Researcher: The target is a TIGR03757 family integrating conjugative element protein from Halorhodospira: MMRRCLPPLLLITLAPLVAWADQRIEVFVADEKTETKARQAASSQAAIYRVDQVQQRLRALESQLPDDPDEALDQARRSLNEAEKQRLEEALRAVALAVGLGIDQVPAVVIDRAAVVYGTTDPGEARQYLREAKDVP

The starting binder is a nanobody, numbered sequentially along its chain: EVQLVESGGGLVQPGGSLRLSCAASGRTSSLDYVGWFRQAPGQEREFVALIYLSSGITDYSDSAKGRFTISRDNAKNTVYLQMNSLKPEDTGVYFCAAWGLRGGIRYYWGQGTQVTVSS

Here is the predicted structure of the unmutated complex.
Amino acid sequence: MMRRCLPPLLLITLAPLVAWADQRIEVFVADEKTETKARQAASSQAAIYRVDQVQQRLRALESQLPDDPDEALDQARRSLNEAEKQRLEEALRAVALAVGLGIDQVPAVVIDRAAVVYGTTDPGEARQYLREAKDVP
Amino acid sequence: EVQLVESGGGLVQPGGSLRLSCAASGRTSSLDYVGWFRQAPGQEREFVALIYLSSGITDYSDSAKGRFTISRDNAKNTVYLQMNSLKPEDTGVYFCAAWGLRGGIRYYWGQGTQVTVSS
């Protein structure tokens, strides 16, 4: 493929997308309603964390009670148990992350680990608030 | 409303052990979790371990797995972090945090205790 000059318009188009893609956006929510709003508002690059799921994941893991030692069947059960353990670990890490970042309310949007905006699930709205706050002397 | 006091930090040689304590007082019944975080100079605060108070289930960072054990004594409202096989990269200030999620997030930090691992 020949690497010739790309049209200037194509380079301009990529720059805004790259800038959006480079920001670290983390959204913290505590229920399904706000999680749904966050997913509807977020780009594919926002990470969305539920901070209320530890008990549900513990119950799901506990429902997978004792194994028959049949090796082939036990391997399938171990794989399912491992998936639920992963979900529990994710739920625990979401809570630890929120606390480590100093999140004391939900919903919250964290931008670049540098700013937190509460009361919204929408990264665009959060950015607007931060731009307006910076413009005040 | 909840106060946390860490203790047990100090200077230790590589391969040594320390036990950190986090004593909680005040309205501790609203808490769901207790955890340990650490911060080395110039670094972000890093998750180490947590315990879910209702069930006792625990989770650890990759760097803590196999070397550190979080446990609790509910009668004393105290959570422990047993740290074995300590390495220089474990050096930092260790913070206890406690939090609950009902009625919004509420969390509390202790002031931290210094852990230094060097010869």
């Amino acid at each position: 493929m020949m690497r010739r000059c790309l049209p200037p318009l194509l380079l301009i188009t990529l720059a805004p997308l790259v800038a959006w893609a480079d920001q670290r956006i983390e959204v913290f929510v505590a229920d399904e309603k706000t999680e749904t709003k966050a997913r509807q508002a977020a780009s594919s690059q926002a990470a969305i964390y539920r901070v209320d799921q530890v008990q549900q994941r513990l119950r799901a893991l506990e429902s997978q009670l004792p194994d028959d030692p049949d090796e082939a069947l036990d391997q399938a059960r171990r794989s399912l148990n491992e998936a639920e353990k992963q979900r529990l670990e994710e739920a625990l890490r979401a809570v630890a992350l929120a606390v480590g970042l100093g999140i004391d309310q939900v919903p919250a949007v964290v931008i670049d680990r540098a700013a937190v905006v509460y009361g919204t699930t929408d990264p665009g709205e959060a950015r607007q608030y931060l731009r307006e706050a910076k413009d005040v002397p | 409303e909840v106060q946390l006091v860490e203790s047990g930090g100090g200077l230790v040689q590589p391969g040594g052990s320390l036990r950190l304590s986090c004593a909680a007082s005040g309205r501790t019944s609203s808490l769901d979790y207790v955890g340990w975080f650490r911060q080395a100079p110039g670094q972000e605060r890093e998750f180490v371990a947590l315990i879910y108070l209702s069930s006792g289930i625990t989770d650890y960072s990759d760097s803590a797995k196999g070397r550190f054990t979080i446990s609790r004594d509910n009668a004393k409202n105290t959570v422990y972090l047993q740290m074995n096989s300590l390495k220089p990269e474990d050096t930092g200030v260790y913070f206890c945090a406690a939090w609950g999620l009902r009625g919004g997030i509420r969390y509390y930090w202790g002031q931290g205790t210094q852990v230094t691992v060097s010869s």

Modeller: Every structure and binding effect discussed here is computed rather than measured.

Researcher: The first variant is L50V/W99Y/I105R. In the starting binder, our reference, L50 touches target L92, W99 touches target V95 and V99, and I105 touches target I103 and D104. Does the binder become less sticky?

Modeller: Yes, far less sticky in the prediction. No reliable pose emerges, so there are no new contacts to read. Shrinking two hydrophobic side chains and charging a third may remove too much nonpolar contact.

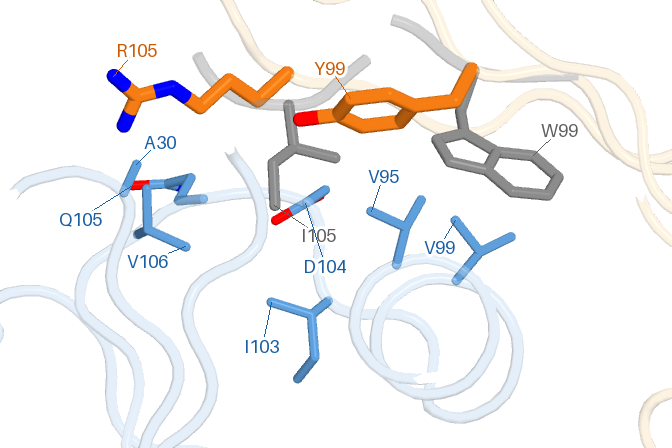
I105R and W99Y overlaid on the reference pose near target V95, V99, I103 and D104, with old side chains gray, new ones orange and target residues blue. In every panel, a dashed line is a polar contact in that particular model; the discussion ignores those that don't recur across predictions.

Researcher: Binder T58 grazes target L92, and I105 lies against target I103 and D104. Should T58V/I105E be considered a gain-of-binding variant?

Modeller: No, it loses predicted binding. V58 still grazes L92, E105 only skims D104, and binder Y107 loses its hydrogen bond to the target G102 backbone. Glutamate probably sits poorly beside an aspartate.

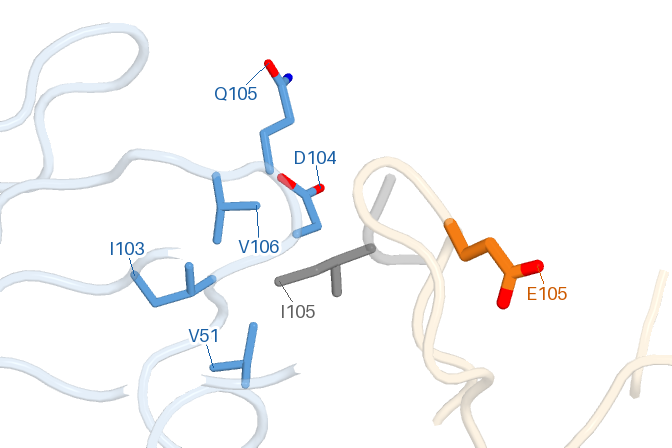
I105E near target I103 and D104.

Researcher: Any binding penalty from Y33R/Y52H/I105K? Binder Y33 covers target V54, L92 and V95, Y52 meets target V54 and L58, and I105 meets target I103 and D104.

Modeller: Yes, a large predicted penalty, with no dependable pose. All three positions face hydrophobic side chains, which plausibly make poor partners for charged or polar replacements.

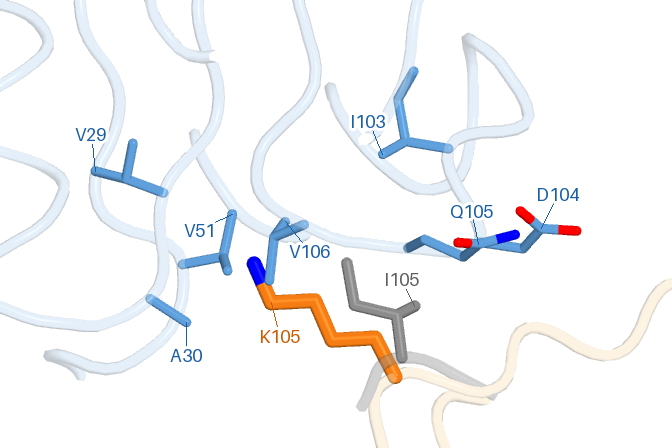
I105K overlaid on the reference pose near target I103 and D104.

Researcher: Assume I105Y/Y107F were introduced. Binder I105 touches target I103 and D104, while Y107 touches target V99, G102 and D104 and hydrogen-bonds to the G102 backbone. Is binding predicted to drop?

Modeller: Yes, sharply, and the complex cannot be placed with confidence. A ring at 105 might be too bulky, but I can't separate that from the loss of the hydroxyl at 107.

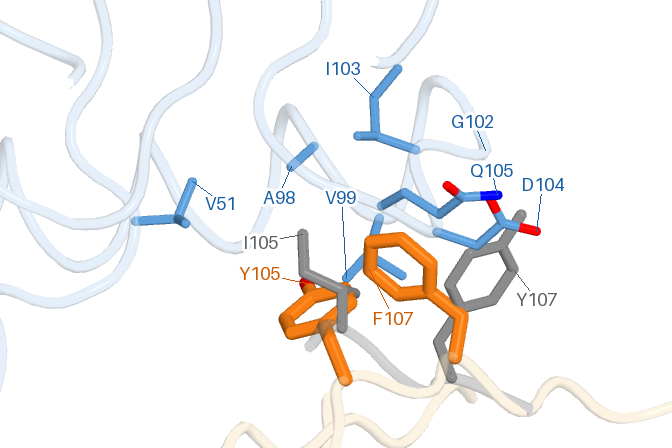
Y107F and I105Y overlaid on the reference pose near target V99, G102, I103 and D104.

Researcher: Binder Y33 rests on target V54, L92 and V95, S55 brushes target L58, and Y107 contacts target V99, G102 and D104. Does Y33L/S55L/Y107F bind less well than the reference?

Modeller: No, it is predicted to bind better and becomes the reference. L55 reaches target E62 and L65, F107 adds target I103, and the binder's L101 backbone hydrogen-bonds to target Q55. L33 only grazes L92. Leucine's longer reach at 55 may help, though no replacement is isolated. Evidently Y107F can be accommodated.

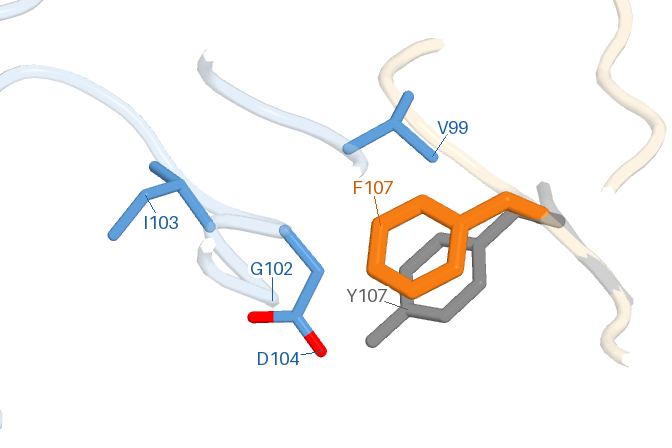
Y107F near target V99, G102, I103 and D104, with the old binder overlaid on the new pose.

Researcher: With L50W/S54Y/G56L, does the binder become less sticky? Its L50 touches target L92, S54 hydrogen-bonds to target E62, and G56 has no stable partner.

Modeller: Yes, much less sticky, as modelled. W50 reaches target L88 as well as L92, but Y54 merely skims target L65 and L56 finds no partner. The pose moves, and the binder's framework residues F37, E44 and F47 lose contact with target G100, R113 and A96, respectively. The added bulk probably displaces the binder.

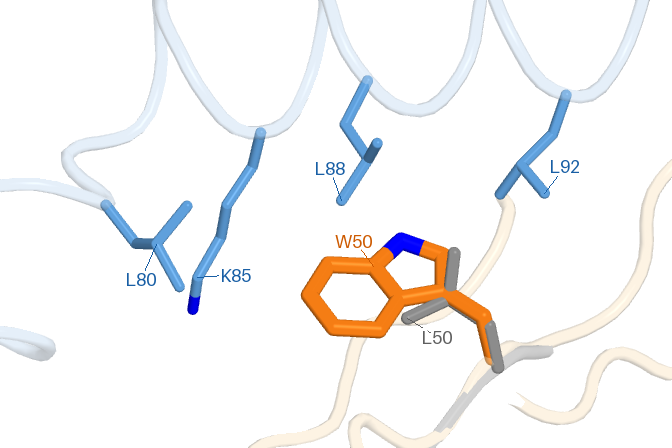
L50W near target L88 and L92, with the old binder overlaid on the new pose.

Researcher: Binder L33 grazes target L92, and F107 lies over target V99, G102, I103 and D104. Should L33F/F107H be considered a gain-of-binding variant?

Modeller: Yes, it gains predicted binding, and we carry it forward as the reference. F33 sits against target L58 and L92. H107 keeps V99 and G102 and hydrogen-bonds to the I103 backbone. Binder E44 gains a salt bridge to target R24, although the L101 bond to target Q55 goes. Phenylalanine may fill the hydrophobic patch better, while histidine offers exposed backbone a polar partner.

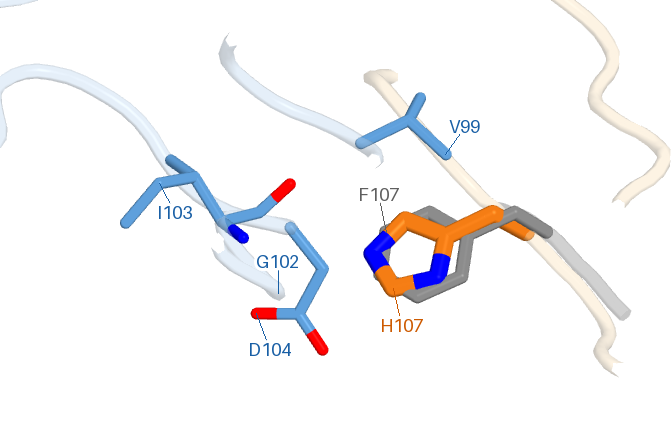
F107H near target V99, G102, I103 and D104.

Researcher: Any binding penalty from F33L/Y52S/L55G? Binder F33 touches target L58 and L92, Y52 touches target L58 and hydrogen-bonds to target E62, and L55 touches target E62 and L65.

Modeller: Yes, a heavy one is predicted. L33 hardly reaches L92, and neither S52 nor G55 holds a contact. Binder S54 and H107 also lose their hydrogen bonds. Trimming three side chains together likely leaves the target's helical surface poorly covered.

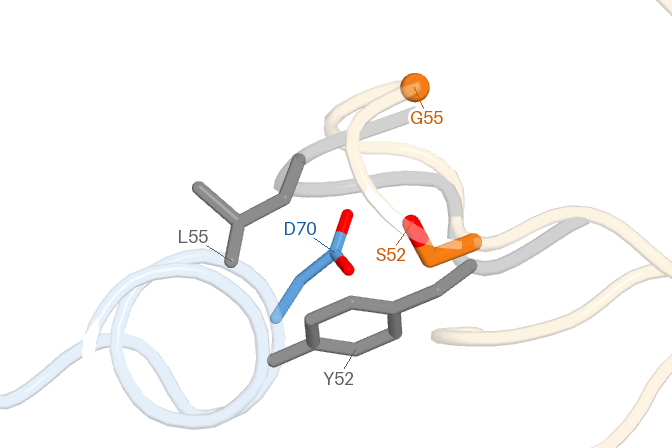
L55G and Y52S with target D70, the old binder overlaid on the new pose.

Researcher: Assume L50G/I57G were introduced. Binder L50 rests on target L92, and I57 lightly touches target L58, L61 and L73. Is binding predicted to drop?

Modeller: Yes, steeply. Neither glycine keeps a contact, and binder E44 loses its salt bridge to target R24. Besides uncovering target leucines, two glycines could make the binder's CDR2 region too flexible.

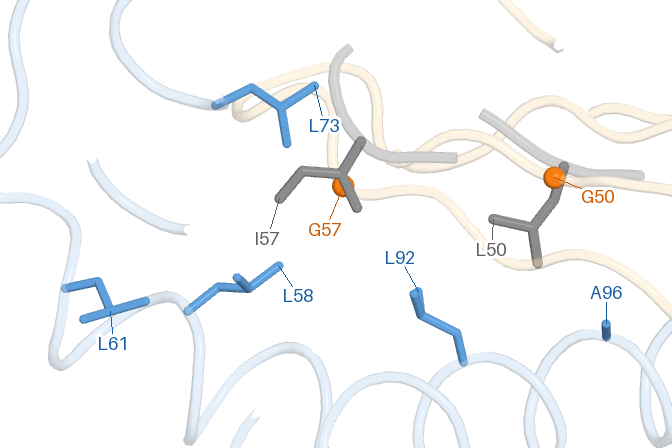
I57G and L50G near target L58, L61, L73 and L92.

Researcher: Binder L55 meets target E62 and L65, while H107 touches target V99 and G102 and bonds to the target I103 backbone. Does L55G/H107F bind less well than the reference?

Modeller: Yes, less well in the prediction. G55 has no lasting contact, and neighbouring S54 loses its bond to target E62. F107 covers target V99 through D104 at several points but cannot hydrogen-bond through its ring. Either replacement could be responsible.

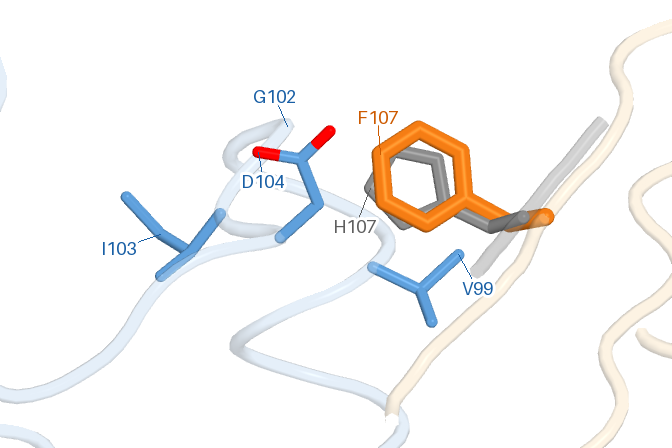
H107F near target V99, G102, I103 and D104.

Researcher: With Y52V/S54T, does the binder become less sticky? Its Y52 touches target L58, and both Y52 and S54 hydrogen-bond to target E62.

Modeller: No, it is predicted to be about equally sticky, so the reference stays. V52 still touches L58, and T54 preserves a hydrogen bond to E62. That suggests the tyrosine's own bond is dispensable in this combination.

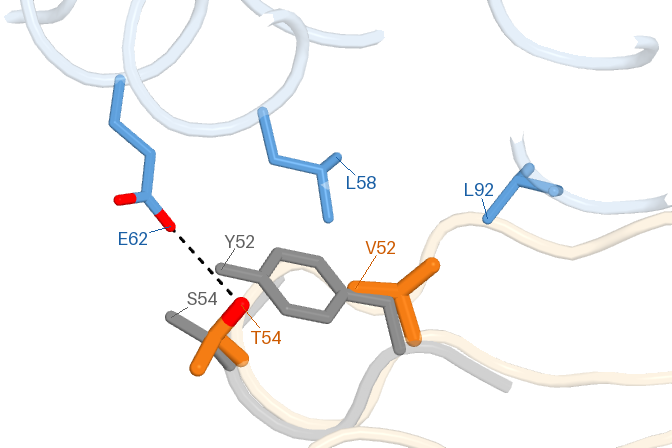
Y52V and S54T near target L58 and E62.

Researcher: Should Y52L/L101F/I105V be considered a gain-of-binding variant? Binder Y52 contacts target L58 and E62, L101 contacts target V54, Q55 and V95, and I105 now contacts target V51.

Modeller: No, it loses a great deal of predicted binding. L52 keeps only L58, F101 trades V95 for L58, and V105 adds target I103, D104 and Q105. Binder F33 loses target L58, and W99 loses target A96. The ring at 101 may crowd its neighbours, but the contacts don't fully explain so large a drop.

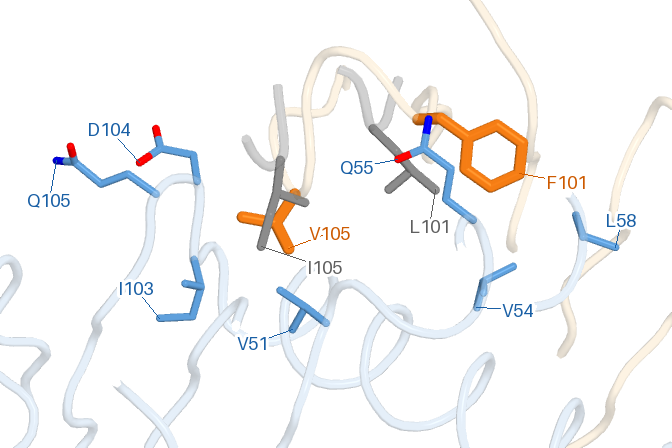
I105V and L101F near target V51, V54, Q55, L58 and I103.

Researcher: Binder D59 forms a salt bridge with target R93 but lies near the like-charged target E89, and I105 touches target V51. Any binding penalty from D59Q/I105L?

Modeller: Essentially none is predicted, and no bonus, so neither replacement is kept. Q59 gives up the salt bridge and hydrogen-bonds to the E89 backbone. L105 adds target A98, I103 and D104, while binder H107 loses its backbone bond. Relieved repulsion and extra packing may offset the lost bonds.

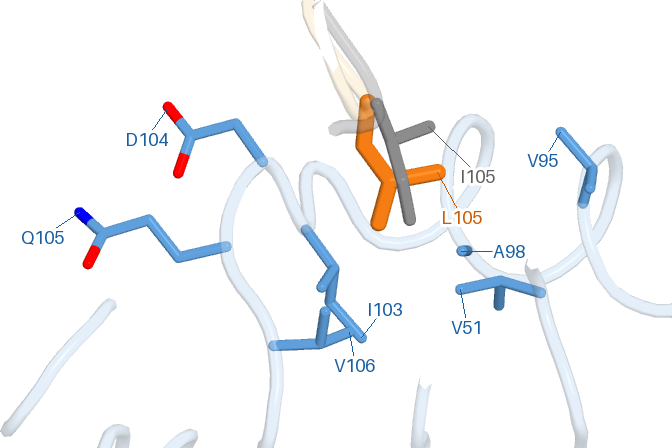
I105L near target V51, A98, I103 and D104.

Researcher: Assume F33L/S54R/H107F were introduced. Binder F33 touches target L58 and L92, S54 bonds to target E62, and H107 bonds to the target I103 backbone. Is binding predicted to drop?

Modeller: Yes, it's predicted to drop. R54 makes a salt bridge with E62, but L33 keeps only L92, and F107 packs without the hydrogen bond. The salt bridge apparently cannot make up for undoing L33F/F107H.

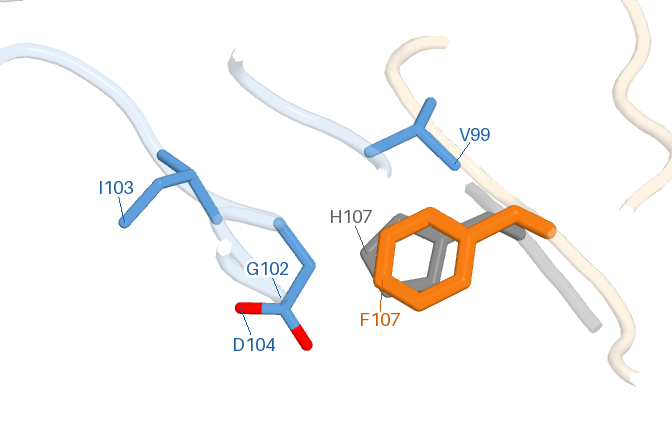
H107F near target V99, G102, I103 and D104.

Researcher: Does F33L/L55S/H107N bind less well than the reference? Binder F33 covers target L58 and L92, L55 covers target E62 and L65, and H107 sits by target V99, G102 and I103.

Modeller: Yes, far less well, as computed. N107 hydrogen-bonds to the target V99 and I103 backbones, but the pose moves. L33 and S55 make only glancing contacts, binder L50 leaves target L92, and both bonds to target E62 vanish. Hydrogen bonding at 107 seems insufficient when hydrophobic side chains elsewhere shrink.

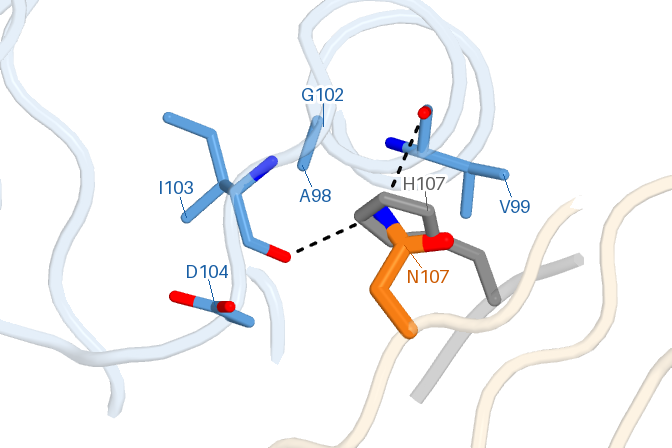
H107N near target V99, G102, I103 and D104.

Researcher: Binder Y52 meets target L58 and E62, L55 meets target E62 and L65, and W99 spans target V95, A96 and V99. With Y52H/L55N/W99L, does the binder become less sticky?

Modeller: Yes, the predicted loss of stickiness is large. H52 moves to target V54, N55 to target L58, and L99 keeps only target V99. Binder S54 loses its bond to E62. Leucine probably cannot cover the helix as tryptophan does, though the two polar replacements may contribute.

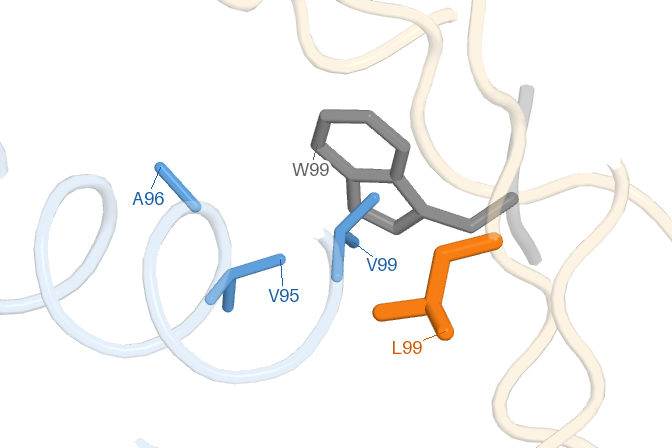
W99L near target V95, A96 and V99.

Researcher: Should S54R/L55S/H107F be considered a gain-of-binding variant? Binder S54 bonds to target E62, L55 touches target E62 and L65, and H107 bonds to the target I103 backbone.

Modeller: No, predicted binding falls. R54 forms a salt bridge with E62, but S55 only brushes target E62 and L73, and F107 rests on target V99 and G102 without a hydrogen bond. The charge pair again appears not to repay the other losses.

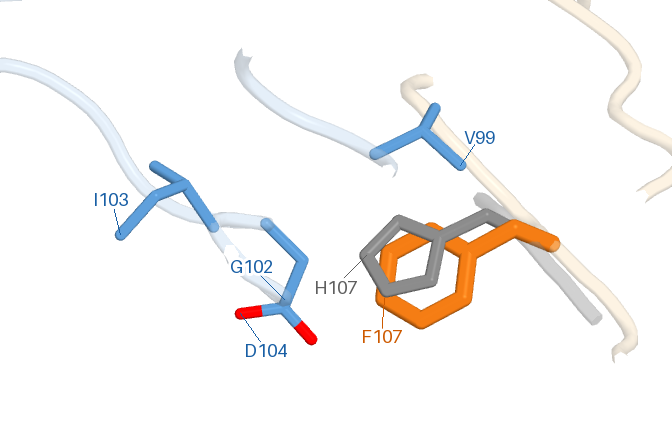
H107F near target V99, G102, I103 and D104.

Researcher: Any binding penalty from L55S/L101D? Binder L55 touches target E62 and L65, and L101 lies against target V54, Q55 and V95.

Modeller: Yes, a severe predicted penalty. S55 holds no contact, and D101 hydrogen-bonds to Q55 but leaves both valines. Binder Y52 loses its bond to target E62, and E44 its bridge to target R24. A carboxylate likely suits this hydrophobic spot poorly, though L55S may share the blame.

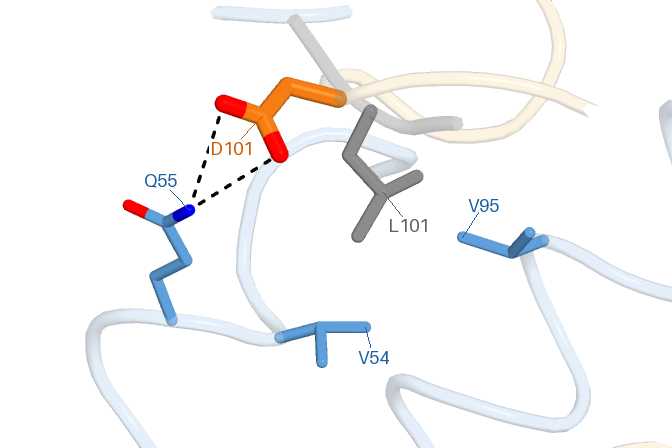
L101D near target V54, Q55 and V95.

Researcher: Which design comes out best overall?

Modeller: The reference established by L33F/F107H, which differs from the start by Y33F/S55L/Y107H. It is predicted to bind far better than the start, with a confidently modelled interface: EVQLVESGGGLVQPGGSLRLSCAASGRTSSLDFVGWFRQAPGQEREFVALIYLSLGITDYSDSAKGRFTISRDNAKNTVYLQMNSLKPEDTGVYFCAAWGLRGGIRHYWGQGTQVTVSS

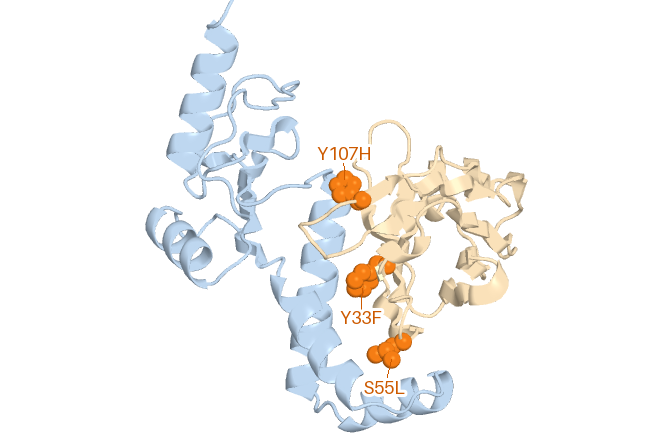
The whole final complex, target pale blue and binder pale orange, with side chains that differ from the start as orange spheres.

Researcher: What does this target want from a binder?

Modeller: The predictions favor hydrophobic cover of its helices. Binder F33 and L50 cover target L92, with F33 also reaching target L58. Binder W99 and L101 meet around target V95, and framework F37, F47 and W109 cover target A96, V99 and G100. Leucine at binder 55 extends the contact to target L65, and every variant replacing it fares worse, although it never changes alone.

Around that core, they favor a small hydroxyl side chain at binder 54 for target E62, histidine at 107 beside the target I103 backbone, and E44 facing target R24 and R113. Binder 52 accepts tyrosine or valine, 59 aspartate or glutamine, and 105 isoleucine or leucine, in the combinations tried.

They argue against charge at binder 33, 101 or 105, stripping CDR2 side chains back to glycine, shrinking W99, and adding bulk at 50, 54 and 56 together. Since replacements always come in groups, these preferences remain inferences.